# Shaping a minibinder against Cmr5

The target is the CRISPR type III-B/RAMP module-associated protein Cmr5, from Myxococcota.

Target sequence: MATLDQERAALAHRHVASFLEKDEGARKKYATMVHKLPALITSAGLCQALHFVQSRGNEDQKELLDHLAKQLRRVDDEIRDADALLKKVREAKLTTYLRLTHEATLCASWYRRMVQGVLKIDHADADRGNET

Starting binder sequence: SNDELIQPLEDHVEEVMKDASPEQKKVLKEAQELLKKLKKGIATEEEINKVGDKMVKNGLPNIKEHLFFVIRKILQQ

Predicted complex (target, then binder):
């Protein structure tokens, strides 16, 4: 039986590995958003972080919302896709919002590890904008 | 301290109040009363959710987001 952390890692690996079939530009764009995500959640909160991805991300970067939706169904099974995830973070009661934020933070760490380990994209390139 | 986390949210509420509709102003005034309770440590989760729901219903989701962000920071201390 898999632990919750093993489940987070397995989905993150599968989702990140799906970018091995895409061109280098798509891989770098996705990795950049993955590396920004933890700091966005910490500084702006979950709802603003996810809407930043939606509003500022290109199509490759927005796939991160679908990936997180698959993960966050573990907290609330109404989260079936990116649109449902975005709606939930706007409308959730406090306890659910806090659980979603905690879970997203745990998952984001795994996506960063997988981007570094699977796509071989260094967090330093993605983190330059966050060092100021 | 909780006051240092809450003050920017109080300022945000006041700024949004300037251009708010009458119905939005009613909700924002309820938010101001909730923030006073938060400063005193007596705000309940039920009160927080009730105000949050009214914020969403009245087109003020950014204030709700800021409120929940502040509460998370308070709980992390």
């Amino acid at each position: 039986m898999a632990t919750l952390d093993q489940e987070r890692a397995a989905l993150a690996h599968r989702h990140v590995a799906s970018f091995l079939e895409k061109d280098e530009g798509a891989r770098k764009k996705y990795a950049t958003m993955v590396h920004k995500l933890p700091a966005l959640i910490t500084s702006a909160g979950l709802c603003q972080a996810l809407h930043f991805v939606q509003s500022r991300g290109n199509e490759d970067q927005k796939e991160l919302l679908d990936h997180l939706a698959k993960q966050l169904r573990r907290v609330d099974d109404e989260i079936r896709d990116a649109d449902a995830l975005l709606k939930k973070v706007r409308e959730a009661k406090l306890t659910t919002y806090l659980r979603l934020t905690h879970e997203a933070t745990l998952c984001a760490s795994w996506y960063r590890r997988m981007v570094q380990g699977v796509l071989k994209i260094d967090h330093a390139d993605a983190d330059r904008g966050n060092e100021t | 301290s909780n006051d240092e986390l809450i003050q920017p949210l109080e300022d945000h509420v006041e700024e949004v109040m300037k251009d708010a509709s009458p119905e939005q102003k009613k909700v924002l005034k309820e938010a101001q009363e909730l923030l006073k309770k938060l400063k005193k440590g007596i705000a309940t989760e039920e009160e927080i959710n009730k105000v949050g729901d009214k914020m969403v219903k009245n087109g003020l989701p950014n204030i709700k987001e800021h409120l929940f962000f502040v509460i998370r920071k308070i709980l992390q201390q």

Every structure here is a model of binder and target together, and every outcome is a prediction, not a measurement.

## The binder's C-terminal end and Glu45

Binder Leu75, near the end of helix 4, only grazes target Leu98, so what happens with L75V? Predicted affinity is lower, and the starting design remains the template, the best design so far, on which each mutation is made. The variant finds no reliable placement, perhaps because valine is shorter and less suited to a helix.

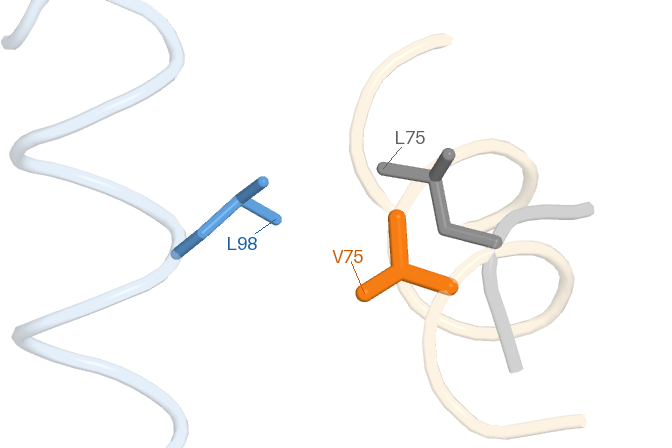
L75V beside target Leu98, with the old side chain in gray, the new one in orange and the target in blue. These views use one predicted model apiece and draw its polar contacts as dashes; the text follows the consensus of the predictions, so the two can differ.

Binder Lys73 hydrogen-bonds to the backbone of target Thr42. What does reversing its charge with K73E do? It is predicted to diminish binding. The pose becomes uncertain, plausibly because glutamate cannot donate a hydrogen bond to a backbone carbonyl as lysine can.

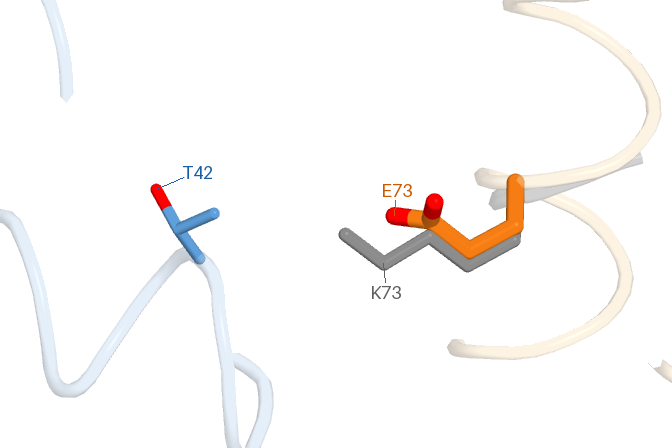
K73E beside target Thr42.

On helix 3, binder Glu45 hydrogen-bonds to target Thr95. How does E45Q, similar in shape but neutral, fare? The modelled interface deteriorates sharply, and no convincing complex emerges. Glutamine can also form hydrogen bonds, so the charged carboxylate itself may matter.

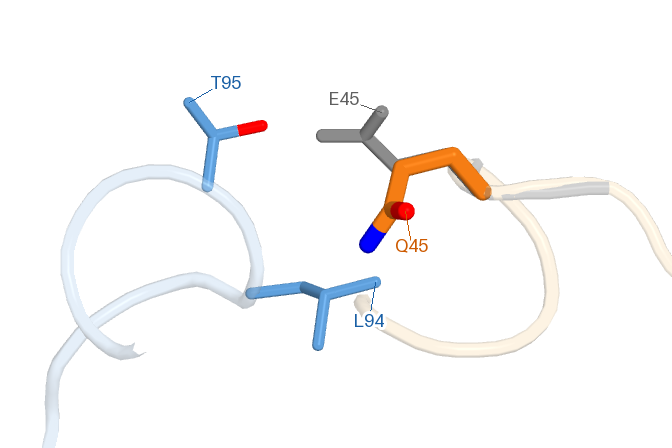
E45Q, overlaid on the template's pose, with target Leu94 and Thr95.

## The middle of helix 4

What if binder Arg72, which lies against target Leu98 and Thr101, takes another positive side chain through R72K? By the model, the design is less likely to bind, and its position on the target is unresolved. Charge alone seems insufficient; arginine's broad, flat end may offer packing that lysine lacks.

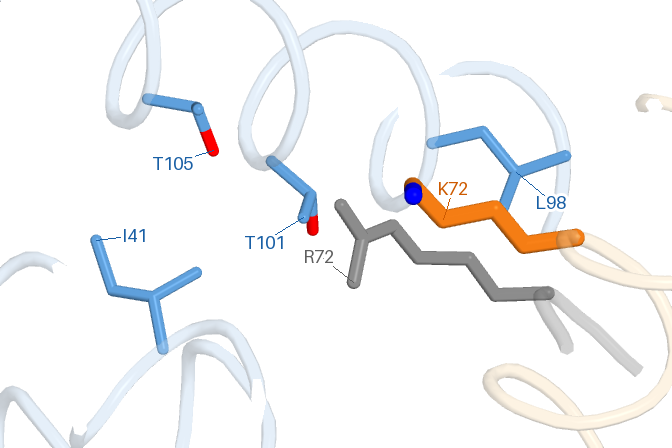
R72K with target Ile41, Leu98, Thr101 and Thr105.

Binder Phe69 rests on target Ser43, Ala44 and Gly45. What comes of exchanging its ring for a small amide with F69N? Predicted affinity is higher, and this variant becomes the template. Asn69 only brushes Gly45, while binder Arg72 gains a hydrogen bond to the backbone of target Thr42. Small residues leave their polar backbone accessible, so this patch may suit asparagine better than a bulky hydrophobic ring.

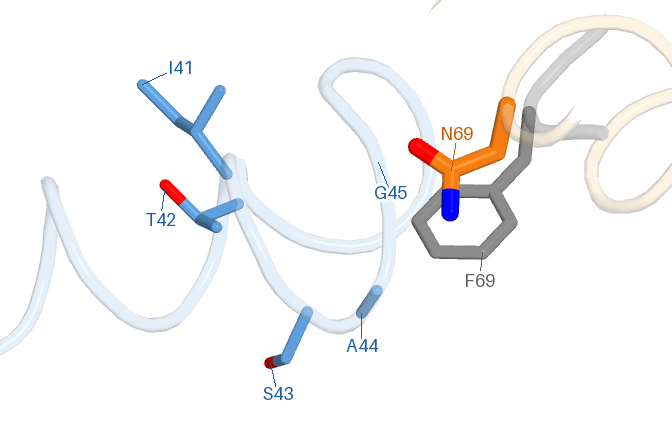
F69N with the target stretch from Ile41 to Gly45.

## Along the target from Arg90 to Leu98

Binder Ile48, on helix 3, sits against target Leu94. What does trimming it with I48A do? The mutation is predicted to be harmful. Ala48 hardly reaches Leu94, and binder Arg72 loses its bond to target Thr42, although binder Glu65 gains one to target Gln48. The lost hydrophobic packing is a likely cause.

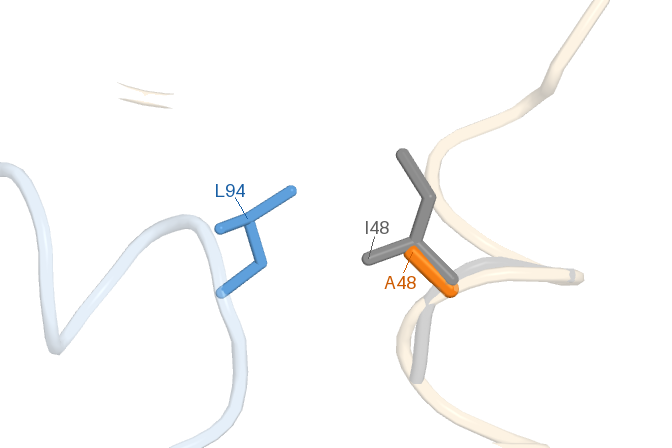
I48A beside target Leu94.

Binder Lys64, on helix 4, hydrogen-bonds to the backbone of target Arg90. How does K64Y compare? Predicted affinity is far lower, with no dependable pose. The site probably needs a flexible side chain that can bring a charged hydrogen-bond donor to the backbone.

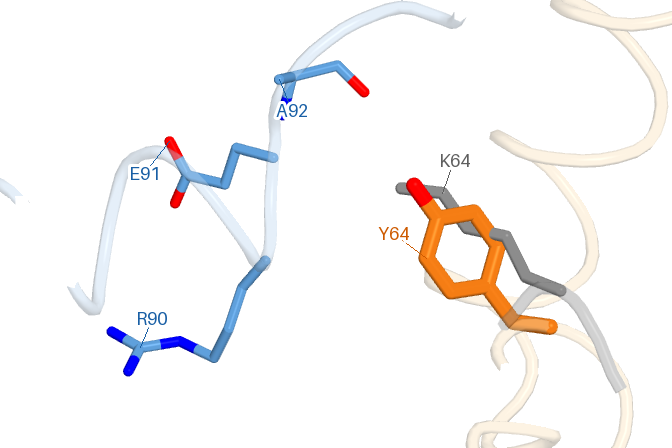
K64Y, overlaid on the template's pose, with target Arg90, Glu91 and Ala92.

Back at binder Leu75, still in faint contact with target Leu98, what about L75R? It is predicted to be harmless but no gain, so the template keeps leucine. Arg75 skims target Leu94 and Leu98, and binder Arg72 loses its packing against target Thr101. Set beside valine, this suggests that length or helix preference matters more here than hydrophobicity.

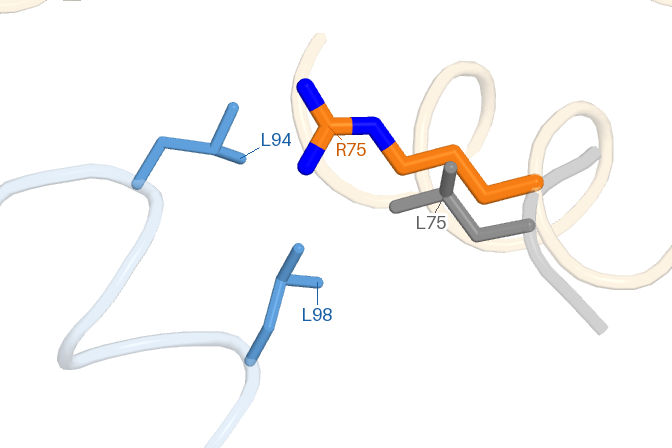
L75R with target Leu94 and Leu98.

Binder Asp53, on helix 3, forms a salt bridge with target Lys93. What follows when D53E lengthens it by one carbon? Predicted binding is about the same, and aspartate stays. Glu53 has no lasting target contact, while binder Glu65 gains packing against target Tyr97. Either the bridge contributes little or the new contact offsets its loss.

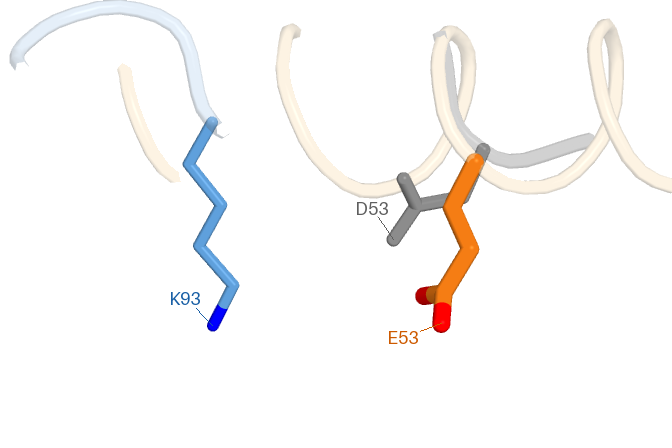
D53E beside target Lys93.

Binder Phe68, on helix 4, nestles among target Lys93, Leu94 and Tyr97. How does the interface respond to F68K? It deteriorates greatly in the model, which cannot place the binder with confidence. Lysine probably fails to replace the ring's hydrophobic surface, and it would bring a positive charge near Lys93.

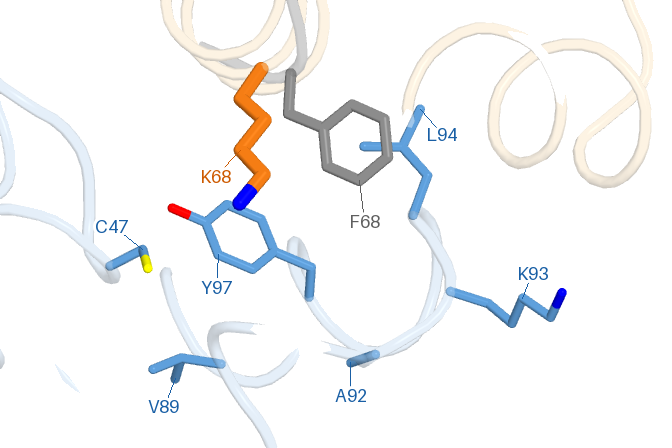
F68K with target residues including Lys93, Leu94 and Tyr97.

In this template, binder Glu45 touches target Leu94 as well as bonding to Thr95. What does an aromatic ring do there, in E45Y? The design is far less likely to bind, by the model, and has no settled pose. With glutamine also faring badly, the carboxylate looks like the important feature.

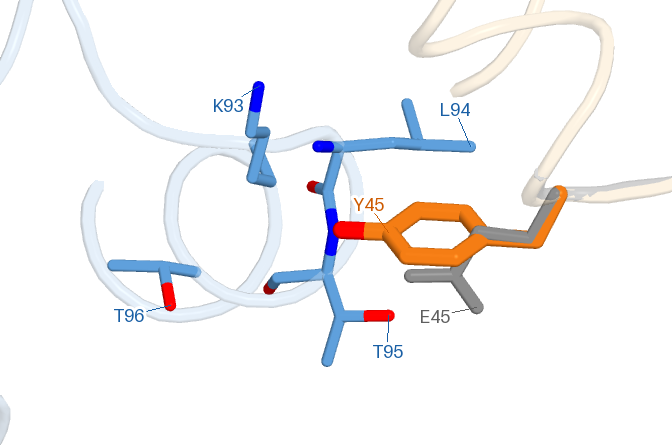
E45Y, overlaid on the template's pose, with target Lys93 through Thr96.

Binder Ile71 meets target Leu94 from helix 4. What is the effect of removing one carbon with I71V? It is predicted to diminish binding. Val71 still lies against Leu94, so the contacts do not explain the drop; a looser fit is one possibility.

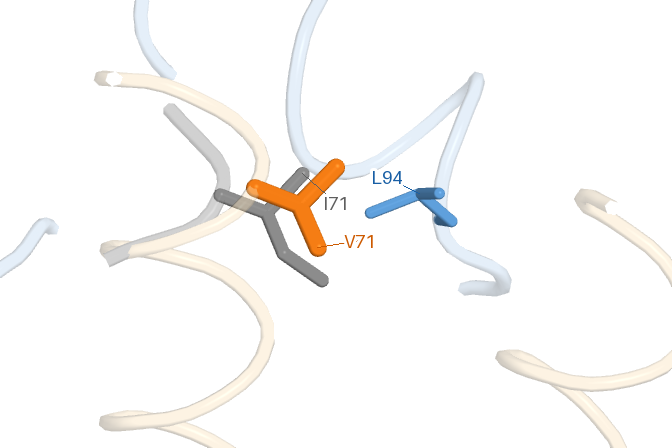
I71V beside target Leu94.

How does binder Lys64, bonded to the backbone of target Arg90, respond to the aliphatic substitution K64L? The mutation is predicted to be very harmful, leaving no trustworthy arrangement of the two chains. Leucine and tyrosine both lack lysine's charged amine, which strengthens the case for that group.

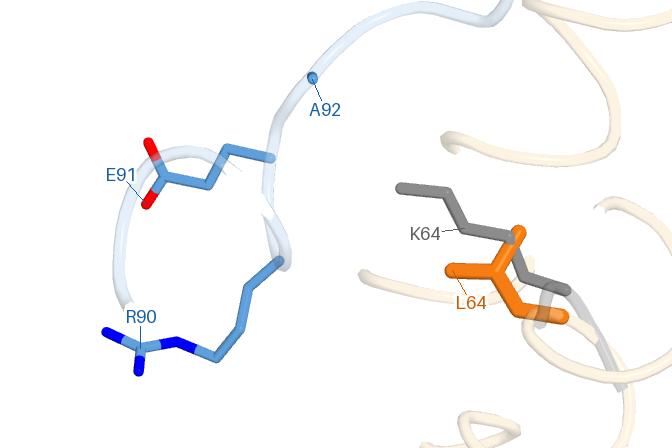
K64L, overlaid on the template's pose, with target Arg90, Glu91 and Ala92.

And what if binder Ile48, against target Leu94, becomes longer and more flexible through I48M? Predicted affinity is lower. Met48 keeps the contact, so touching Leu94 cannot be the whole explanation. Together with alanine, it suggests a preference for isoleucine's size and branched shape.

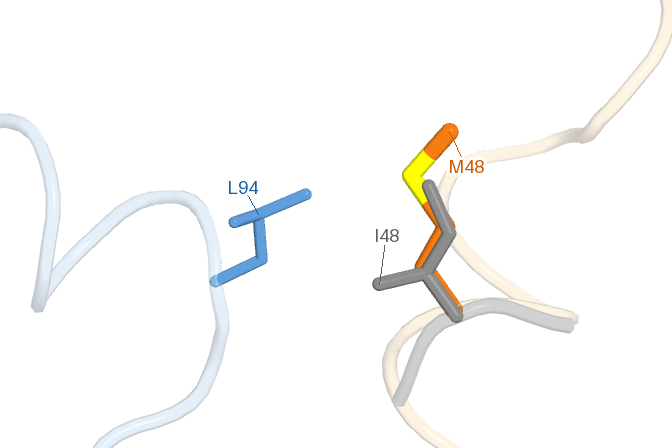
I48M beside target Leu94.

## The rim of the interface

Binder Val56, on helix 3, has no consistent contact with the target. What does V56Y do? It is predicted to boost binding and joins F69N in the template. Tyr56 lies against target Arg90 and Glu91, and binder Glu65 gains a hydrogen bond to target Gln48. The larger side chain appears to span a gap that valine cannot.

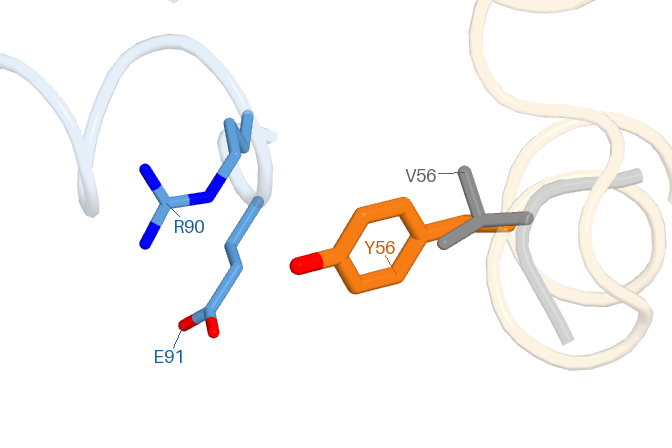
V56Y with target Arg90 and Glu91.

Binder Pro61, early in helix 4, likewise makes no stable target contact. Where does P61V lead? The modelled interface improves, and this mutation is carried forward too. Val61 lightly touches target Cys47 and Arg90. Such faint contacts hardly explain the gain; removing proline's backbone constraint may help the helix settle.

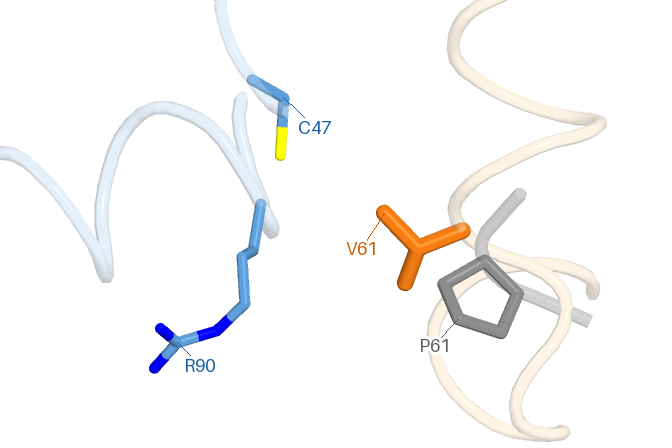
P61V with target Cys47 and Arg90.

Binder Arg72 still rests on target Leu98 and Thr101. What happens with R72Y? Predicted affinity is essentially unchanged, so the template retains arginine. Tyr72 keeps both contacts and adds packing and a hydrogen bond with target His102. Elsewhere, binder Glu45 and Lys73 gain contacts while Lys64 and Glu65 lose some, and these shifts may cancel. Given the lysine result, a broad, flat group seems more important here than charge.

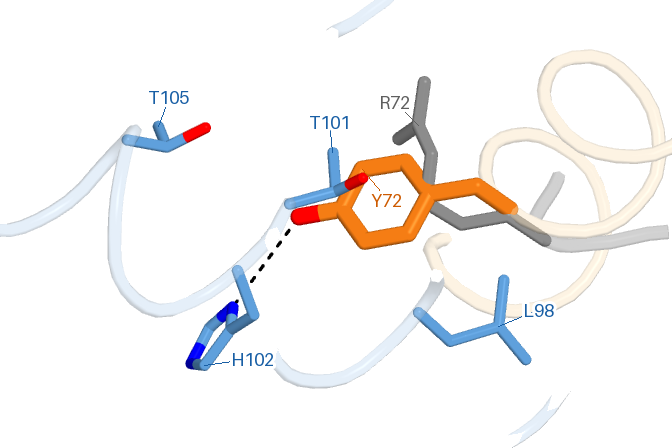
R72Y with target Leu98, Thr101, His102 and Thr105.

## The whole interface

The best design is F69N+V56Y+P61V, with far higher predicted affinity than the start and a confidently modelled interface.

Final binder sequence: SNDELIQPLEDHVEEVMKDASPEQKKVLKEAQELLKKLKKGIATEEEINKVGDKMYKNGLVNIKEHLFNVIRKILQQ

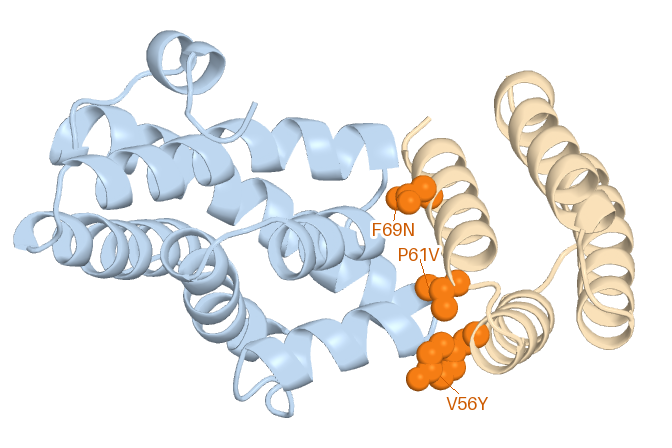
The final complex, with the target in pale blue, the binder in pale orange and the side chains of F69N+V56Y+P61V as orange spheres.

So what does this target want from a binder? The predictions favor a hydrophobic cluster of binder Ile48, Phe68 and Ile71 around target Leu94. Beside it, they favor a carboxylate at binder position 45 for target Thr95, and a lysine at 64 for the backbone of target Arg90 and Ala92. Binder Asn49 bonds to the backbone of target Leu94, and binder Glu65 bonds to target Leu46 through Gln48 and Tyr97, though no trial tests either position.

Elsewhere on the binder, the predictions favor a small polar residue at 69, where asparagine bonds to target Tyr97 in the final design, a tyrosine at 56 reaching target Arg90 and Glu91, and valine over proline at 61. Binder position 72 accepts arginine or tyrosine, 75 leucine or arginine, and 53 either acid. The models advise against replacing Glu45 or Lys64, reshaping either isoleucine in the cluster, putting lysine at 68 or 72, reversing the charge at 73, or shortening 75 to valine.